# Mutational analysis of a nanobody designed against a bacterial VRR-NUC domain-containing protein

Target, a bacterial VRR-NUC domain-containing protein: MLEKDIEQYLVKRCKALGWLCPKFTSPGRRSVPDRIVIMPDARIAFVELKRGTIKASKAQAYEHDKLRKLGHLVFVIGSCQGVDRFIGEMS

Starting nanobody (numbered sequentially, not by an antibody scheme): QVQLQESGGGLVQAGGSLRLSCAASGSNVSNYIMGWYRQAPGKQREFVAISLGGNTVDAGSVKGRFTISRDNAKNTVYLQMNSLEPEDTAVYYCNVQLKRRNYWGQGTQVTVSA

Modelled complex:
């Protein structure tokens, strides 16, 4: 299963719940999470998508740590089952 | 603890513009997600726009008519609302997410007449 397939599944599941799942990009900066998920009551989670064997690069891990230190939720998801788990934890 | 105070709402005719402001006090909010949400009578509160570190995300319903911006020196976030439509009528709320807590302002009423 390609990373793009997992991403599409995340977007589909979020849409069904009325959650927004836009891309989170920063021109000139790399290693930011792929998506930001916006849920009711202003709940927000950042999602990094990695196919199969999940391993954030050092640069990604650094950016994730910065976000977590600010109190933001950051998930690394490598499968559609991981998407379902994320949905369950956020519901 | 963070307190948020919205201002700039009011009555405007369709096609008009308003600029909302949200001043934060109690903590510096420059490194946190700030955003705008709105709630029309009898409807659920809905996302309008958020800002973090120079990045923004807008709801599709506002289709580039609304622009969120920040002035970190004033600890303030703005929502520029152009091409207003009656469907934009709502109470607009400012929000900040600080250390896993959501802080909300009291809201400012925007009413768009036909």
């Amino acid at each position: 299963m390609l990373e793009k397939d997992i991403e599409q599944y995340l977007v589909k599941r979020c849409k069904a719940l009325g959650w927004l799942c836009p891309k989170f990009t920063s021109p000139g900066r790399r290693s930011v999470p792929d998506r930001i998920v916006i849920m009711p009551d202003a709940r927000i989670a950042f999602v990094e998508l990695k196919r199969g064997t999940i391993k954030a690069s050092k640069a990604q891990a650094y950016e994730h740590d910065k976000l977590r230190k600010l109190g933001h939720l950051v998930f690394v998801i490598g499968s559609c089952q991981g998407v379902d788990r994320f949905i369950g934890e956020m519901s | 603890q963070v307190q948020l105070q919205e201002s700039g709402g009011g009555l405007v005719q369709a096609g008009g513009s308003l600029r909302l402001s949200c001043a934060a006090s109690g903590s510096n909010v420059s490194n946190y997600i700030m955003g705008w949400y709105r709630q029309a009578p009898g409807k659920q509160r809905e996302f309008v726009a958020i800002s973090l570190g120079g990045n923004t995300v807008d709801a599709g319903s506002v289709k580039g008519r609304f622009t969120i911006s920040r002035d970190n020196a004033k600890n303030t976030v703005y929502l520029q609302m152009n091409s207003l439509e009656p469907e934009d009528t709502a109470v607009y709320y400012c929000n900040v997410q600080l250390k896993r807590r959501n802080y909300w302002g009291q809201g400012t009423q925007v009413t768009v007449s036909a």

All structures and outcomes described here were computed, and none was measured experimentally.

## Variant 1

The first mutation, Tyr32 to Lys in the nanobody's CDR1, replaced a ring that lay against target Leu70. The variant ranked worse than the starting design, which remained the baseline. It could not be placed reliably on the target, perhaps because a flexible, charged side chain was a poor partner for the helical leucine.

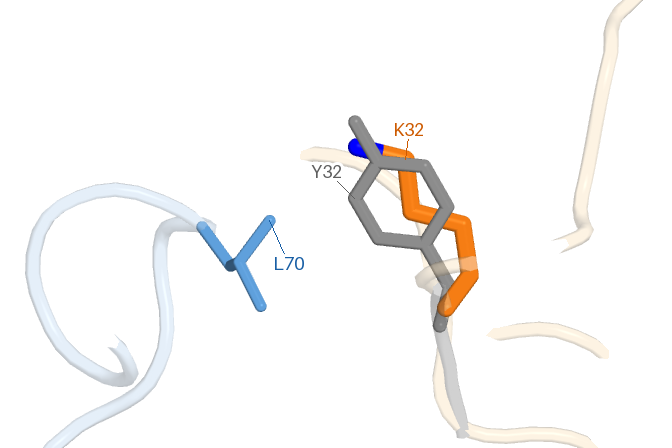
Tyr32 to Lys beside target Leu70, with the old side chain gray, the new one orange and the target blue. Dashes in these pictures mark polar contacts in a single prediction; some don't hold up in repeat predictions, and the text doesn't count them.

## Variant 2

Tyr32 to Val, Val57 to Thr and Asn102 to Lys were combined. The original residues contacted target Leu70, Pro22 and the Asp41 backbone, respectively, the last through a hydrogen bond. Predicted affinity decreased, and the binding mode became uncertain. Threonine introduced a hydroxyl at a nonpolar contact, but its effect could not be separated from the others.

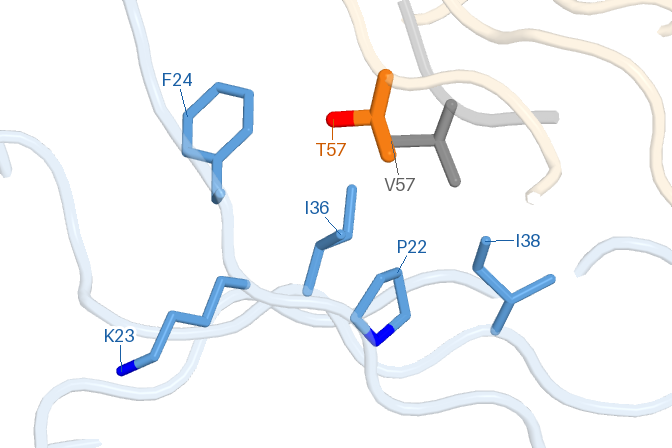
Val57 to Thr near target Pro22, Phe24, Ile36 and Ile38.

## Variant 3

This variant carried Tyr32 to Leu and, in CDR2, Ile50 to Tyr and Asn55 to Asp. In the baseline, Tyr32 met target Leu70, Ile50 met Ile44, and Asn55 lay along Phe24 and Ser26. The calculation disfavored the combination and gave no dependable geometry. Tyrosine may have been too bulky beside the target's strands, and aspartate traded a hydrogen-bond donor for a charge.

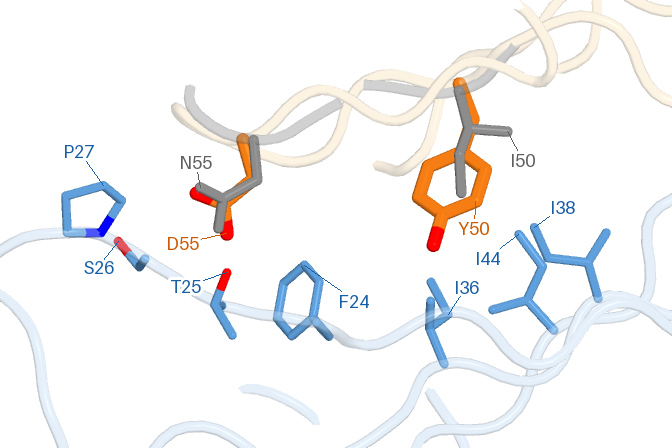
Asn55 to Asp and Ile50 to Tyr, overlaid on the baseline pose, near target Phe24, Ser26 and Ile44.

## Variant 4

Tyr32 to Asn, Leu52 to Ser and Asn55 to Lys altered the residues facing target Leu70, Phe46 and the Phe24–Ser26 loop, respectively. The variant scored below the baseline, with its position on the target unresolved. One plausible contributor was serine, which offered the Phe46 ring far less nonpolar surface than leucine had.

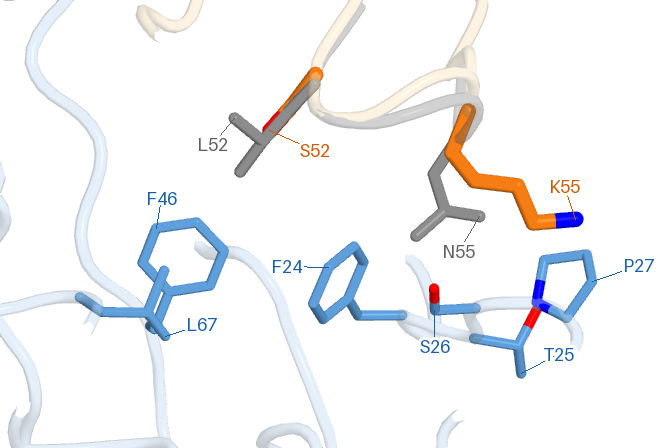
Asn55 to Lys and Leu52 to Ser near target Phe24, Ser26 and Phe46.

## Variant 5

Ile33 to Thr and Ile50 to Tyr were joined by Asn95 to Leu in CDR3. Ile33 had rested on target Ile44, Phe46 and His72, Ile50 also reached Ile44, and Asn95 only grazed Ala42. The set was predicted to diminish binding, and no trustworthy complex emerged. Making both partners of target Ile44 more polar may have disturbed a hydrophobic patch.

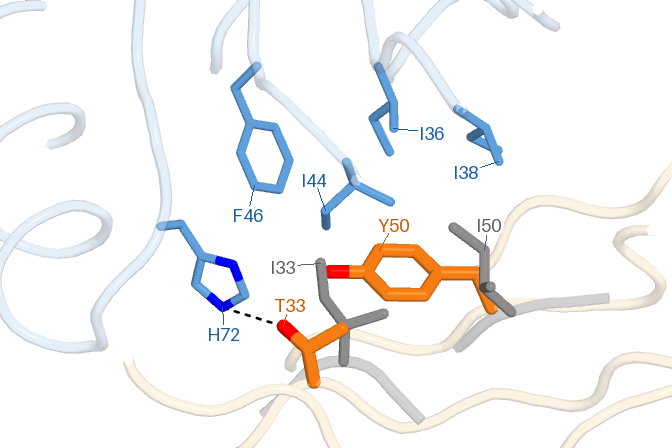
Ile33 to Thr and Ile50 to Tyr near target Ile44, Phe46 and His72.

## Variant 6

Asn55 to Leu was tested alone, at the CDR2 position adjoining target Phe24 and Ser26. It ranked worse and left the docking uncertain. Leucine resembles asparagine in size but has no side-chain hydrogen-bonding groups, suggesting that this target loop preferred a polar neighbor despite its phenylalanine.

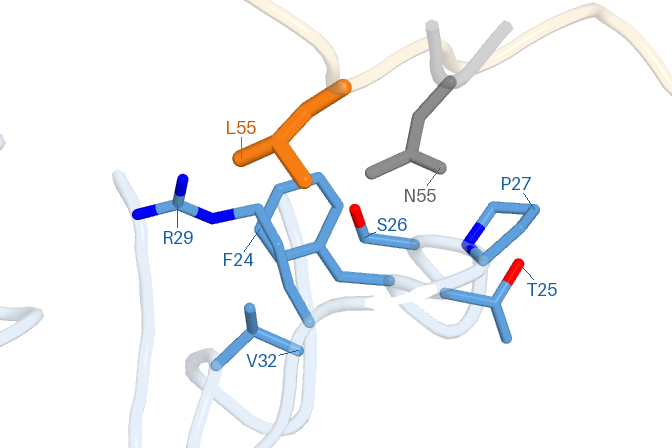
Asn55 to Leu beside target Phe24, Thr25, Ser26 and Pro27.

## Variant 7

Asn102 to Arg replaced a CDR3 residue hydrogen-bonded to the backbone of target Asp41. Predicted affinity decreased, and no well-defined complex was obtained. Although arginine could in principle pair with the aspartate's charge, the original bond was to the main chain, which a short amide may have reached more readily.

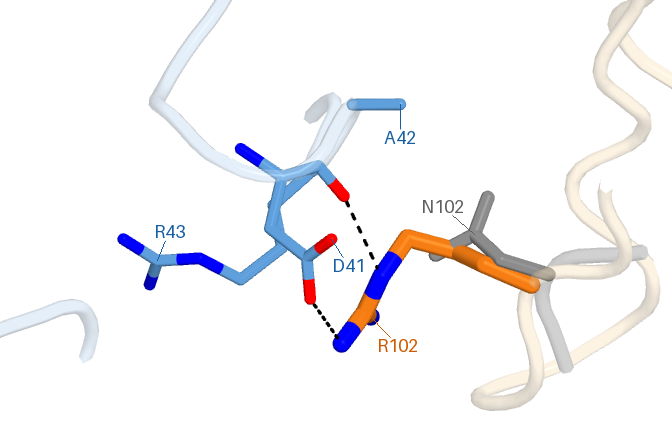
Asn102 to Arg near target Asp41, Ala42 and Arg43.

## Variant 8

Tyr32 to Gly, Asn55 to Gln and Arg100 to His affected all three CDRs. The old side chains touched target Leu70, the Phe24–Ser26 loop and Gly71, respectively. This variant scored below the baseline and lacked a credible orientation. Glutamine retained the amide but extended its reach, possibly too far, although no single mutation could be blamed.

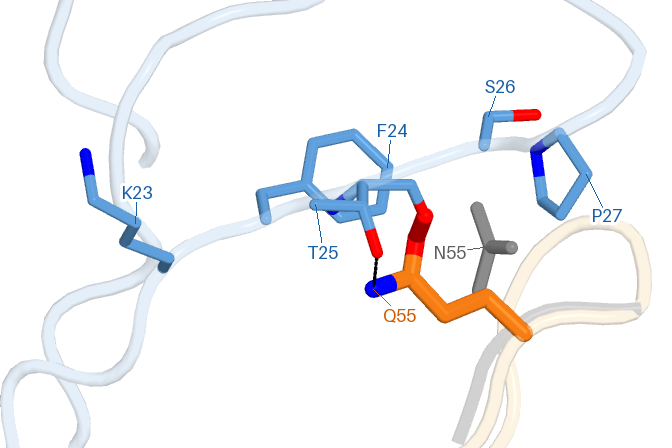
Asn55 to Gln beside the target segment from Lys23 to Pro27.

## Variant 9

Val57 to Ile added one methylene group to the CDR2 residue resting on target Pro22. The mutation was disfavored by the calculation, and the pose became unreliable. Because the side chain stayed nonpolar and branched, limited room was a possible explanation.

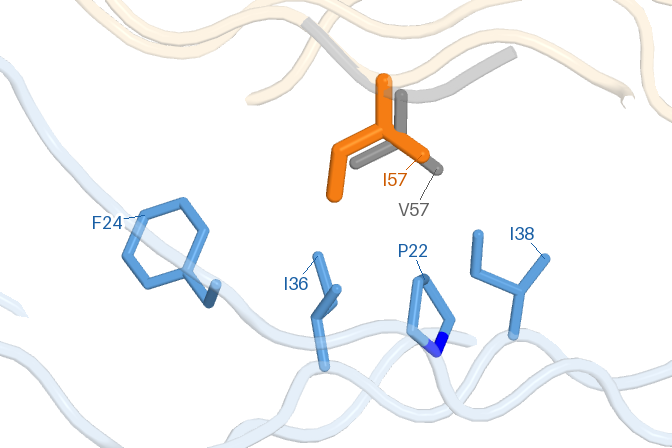
Val57 to Ile near target Pro22, Phe24, Ile36 and Ile38.

## Variant 10

Ile33 to Phe, Leu52 to Met and Asn102 to Tyr were introduced together. Ile33 contacted target Ile44, Phe46 and His72, Leu52 shared Phe46, and Asn102 bonded to the Asp41 backbone. The variant ranked worse, without a convincing interface. A ring at position 33 may have crowded the patch, and the asparagine's amide was also removed.

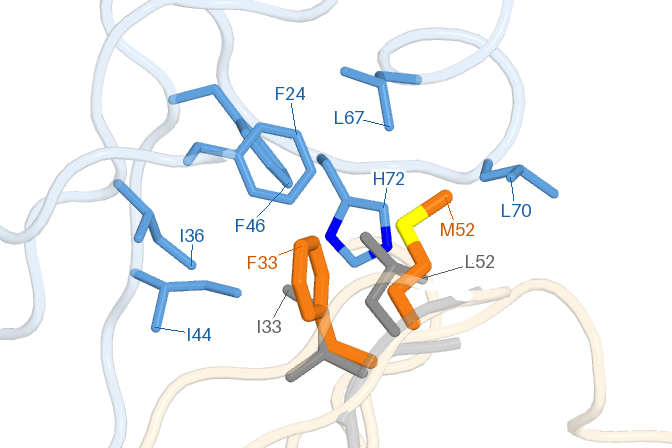
Ile33 to Phe and Leu52 to Met near target Ile44, Phe46 and His72.

## Variant 11

Asn55 to Gly removed the side chain next to target Phe24 and Ser26. This was predicted to diminish binding, and the nanobody's placement was again doubtful. With variant 6, the result suggested that the amide itself was useful, since neither a nonpolar replacement nor added flexibility made up for it.

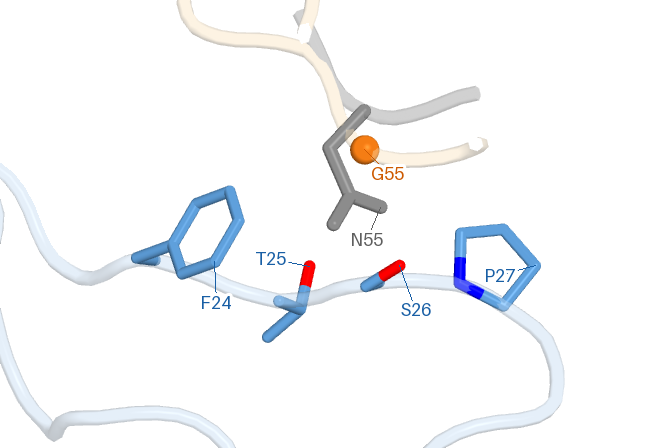
Asn55 to Gly beside target Phe24, Thr25, Ser26 and Pro27.

## Variant 12

Ile50 to Leu, Leu52 to Phe and Gly53 to Leu all fell in CDR2. Ile50 had touched target Ile44 and Leu52 had touched Phe46, whereas Gly53 had no persistent partner. Predicted affinity increased greatly, and this variant became the baseline.

Leu50 now lay against target strand residues Ile36 and Ile38, and Leu53 reached Arg29. Phe52 retained target Phe46 and added Phe24, Leu67, Leu70 and His72, while binder Asn31 lost contact with Leu70. The ring appeared to fill a largely hydrophobic site between loop, strand and helix. That was a likely source of the gain, though the three mutations were not tested separately.

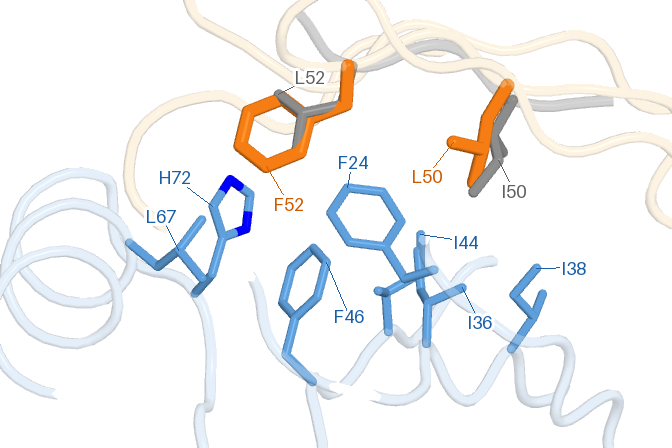
Leu52 to Phe and Ile50 to Leu among target Phe24, Ile36, Ile38, Phe46, Leu67 and His72.

## Variant 13

Leu50 to Val shortened the side chain on target Ile36 and Ile38. It was accompanied by Asn95 to Met and Asn102 to Leu, at positions that only brushed target Ala42 and, for Asn102, Asp41. The variant scored far below the baseline and had no reliable binding mode. Valine may have fallen short of the isoleucines, but the loss of two CDR3 amides could also have mattered.

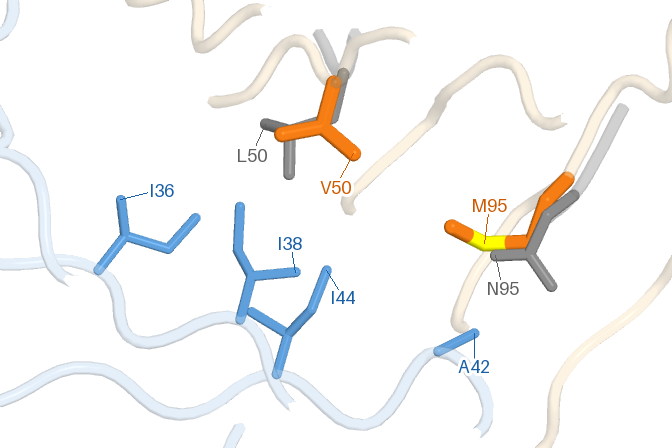
Leu50 to Val and Asn95 to Met near target Ile36, Ile38, Ala42 and Ile44.

## Variant 14

Ile33 to Leu changed only the branching of the CDR1 side chain against target Ile44, Phe46 and His72. The calculation favored it, and it was carried into the baseline. Leu33 kept target Ile44 and His72 but gave up Phe46, so added contacts did not explain the gain. Leucine may simply have fitted better alongside binder Phe52, which already covered that ring.

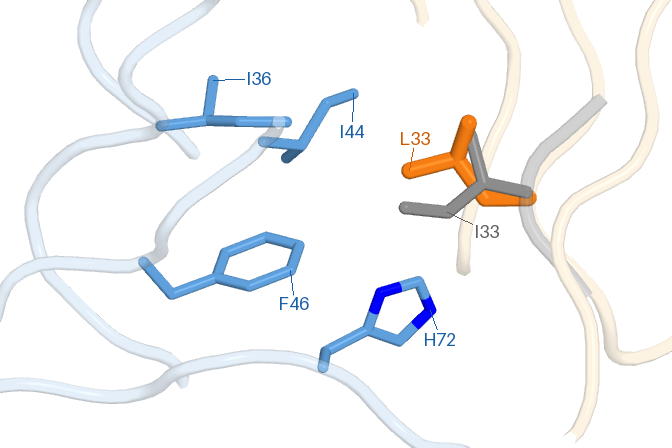
Ile33 to Leu near target Ile36, Ile44, Phe46 and His72.

## Variant 15

Tyr32 to Lys, Phe52 to Asp and Val57 to Thr were combined. Tyr32 bordered target Leu70, Val57 met Pro22, and Phe52 sat among Phe24, Phe46, Leu67, Leu70 and His72. The variant ranked far worse, and its pose could not be established. Burying a carboxylate in the phenylalanine's nonpolar site would be costly, although the other two mutations had also appeared in disfavored variants.

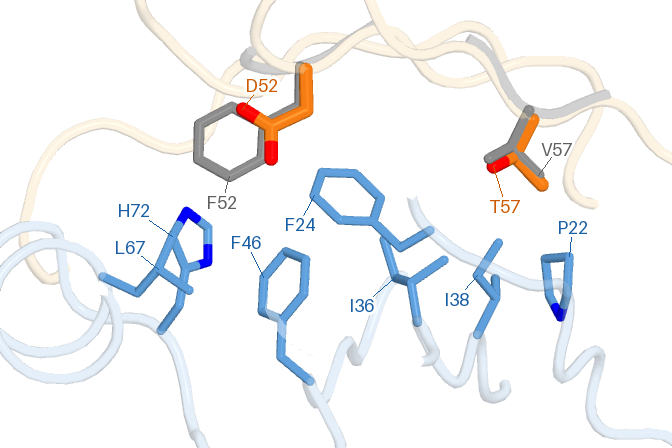
Phe52 to Asp and Val57 to Thr, overlaid on the baseline pose, near target Pro22, Phe24, Phe46, Leu67 and His72.

## Variant 16

Phe52 to Trp enlarged the ring surrounded by target Phe24, Phe46, Leu67, Leu70 and His72. Predicted affinity decreased sharply. Of those partners, Trp52 kept only Leu67. Binder Leu53 also lost a contact with target Phe24 and a backbone hydrogen bond to Ser26, both present in the baseline, while binder Gln97 gained contact with target Ile44. The indole was probably too large for the site and displaced the adjoining part of CDR2.

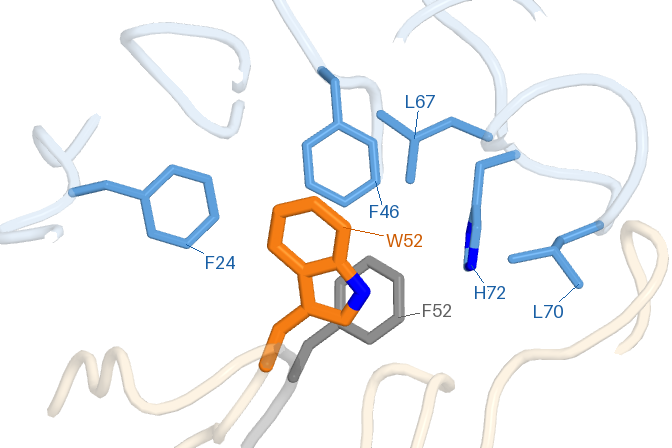
Phe52 to Trp among target Phe24, Phe46, Leu67, Leu70 and His72.

## Variant 17

This variant comprised Tyr32 to Asn, Gly54 to Asn and Arg100 to Gly. Tyr32 and Arg100 had rested on target Leu70 and Gly71, respectively, and Gly54 had skimmed Pro27. The combination was predicted to boost binding and became the baseline.

Asn54 settled against target Pro27, and binder Asn55 gained a hydrogen bond to target Thr25 while leaving Phe24. Asn32 had no lasting partner, Gly100 only grazed target Leu70 and Gly71, and binder Lys99 lost its main-chain hydrogen bond with Leu70. A better fit along the Thr25–Pro27 loop may have outweighed these losses, though no mutation was isolated. The Tyr32 contact was evidently dispensable in this background.

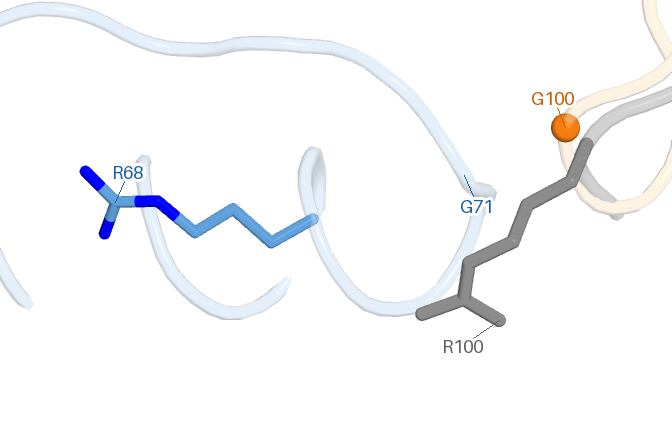
Arg100 to Gly near target Arg68 and Gly71.

## Variant 18

Arg101 to Lys exchanged a CDR3 residue that made no consistent contact with the target. The variant ranked about level with the baseline and was not retained. Lysine likewise stayed clear of the target, as might be expected for a charge-conserving change outside the interface.

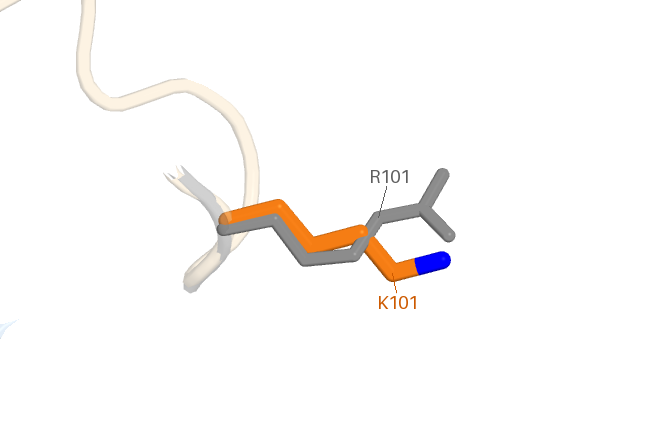
Arg101 to Lys, with no target residue near enough to be drawn.

## Variant 19

Asn55 to Leu was combined with Ala59 to Met and Asn102 to Asp. Asn55 lay against target Thr25 and hydrogen-bonded to its backbone and side chain. Ala59 made only marginal contact with target Leu20, as did Asn102 with Asp41 and Ala42. The calculation strongly disfavored the variant and produced no dependable complex. Leucine could not preserve the Thr25 bonds, consistent with variant 6, and Asp102 may have been repelled by target Asp41.

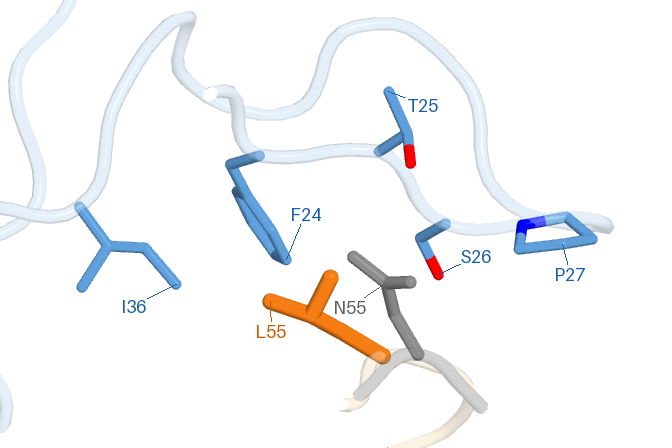
Asn55 to Leu near target Phe24, Thr25, Ser26, Pro27 and Ile36.

## Final design

Variant 17 was the best overall. It ranked far better than the starting design, and its interface was predicted with confidence. It carried Tyr32 to Asn, Ile33 to Leu, Ile50 to Leu, Leu52 to Phe, Gly53 to Leu, Gly54 to Asn and Arg100 to Gly.

Final sequence: QVQLQESGGGLVQAGGSLRLSCAASGSNVSNNLMGWYRQAPGKQREFVALSFLNNTVDAGSVKGRFTISRDNAKNTVYLQMNSLEPEDTAVYYCNVQLKGRNYWGQGTQVTVSA

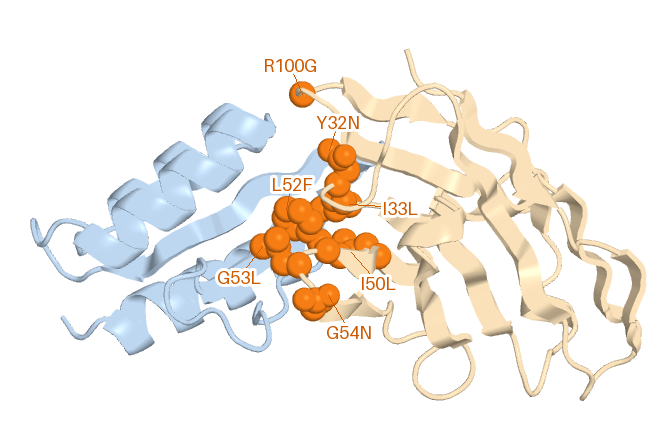
The final complex, with the target pale blue, the binder pale orange and side chains that differ from the start shown as orange spheres.

## What the predictions favored at this target

The predictions favored closely sized hydrophobic side chains at the center of the interface. Binder Phe52 filled the site formed by target Phe24, Phe46, Leu67, Leu70 and His72. It was flanked by Leu33 on target Ile44 and His72, Leu50 on Ile36 and Ile38, and Val57 on Pro22. The framework supplied further nonpolar contacts that were never varied, with Phe47 on target Leu20 and Ile38, and Tyr37 and Trp104 on Ala42.

Along the target's Phe24–Pro27 loop, the favored arrangement mixed packing with hydrogen bonds. Binder Leu53 met target Phe24 and bonded through its backbone to Ser26, Asn54 rested on Pro27, and Asn55 bonded to Thr25. Elsewhere, binder Gln97 bonded to the backbone of target Ala42.

The clearest changes to avoid, each disfavored alone, were tryptophan at binder position 52, isoleucine at 57, leucine or glycine at 55, and arginine at 102. Every variant that replaced Asn55 or Asn102 ranked worse. Polar or charged residues at 33, 50, 52 and 57 were also disfavored, though only in combinations. Overall, the calculation preferred nonpolar side chains that fitted the target's hydrophobic face without crowding it, with short amides at the edges.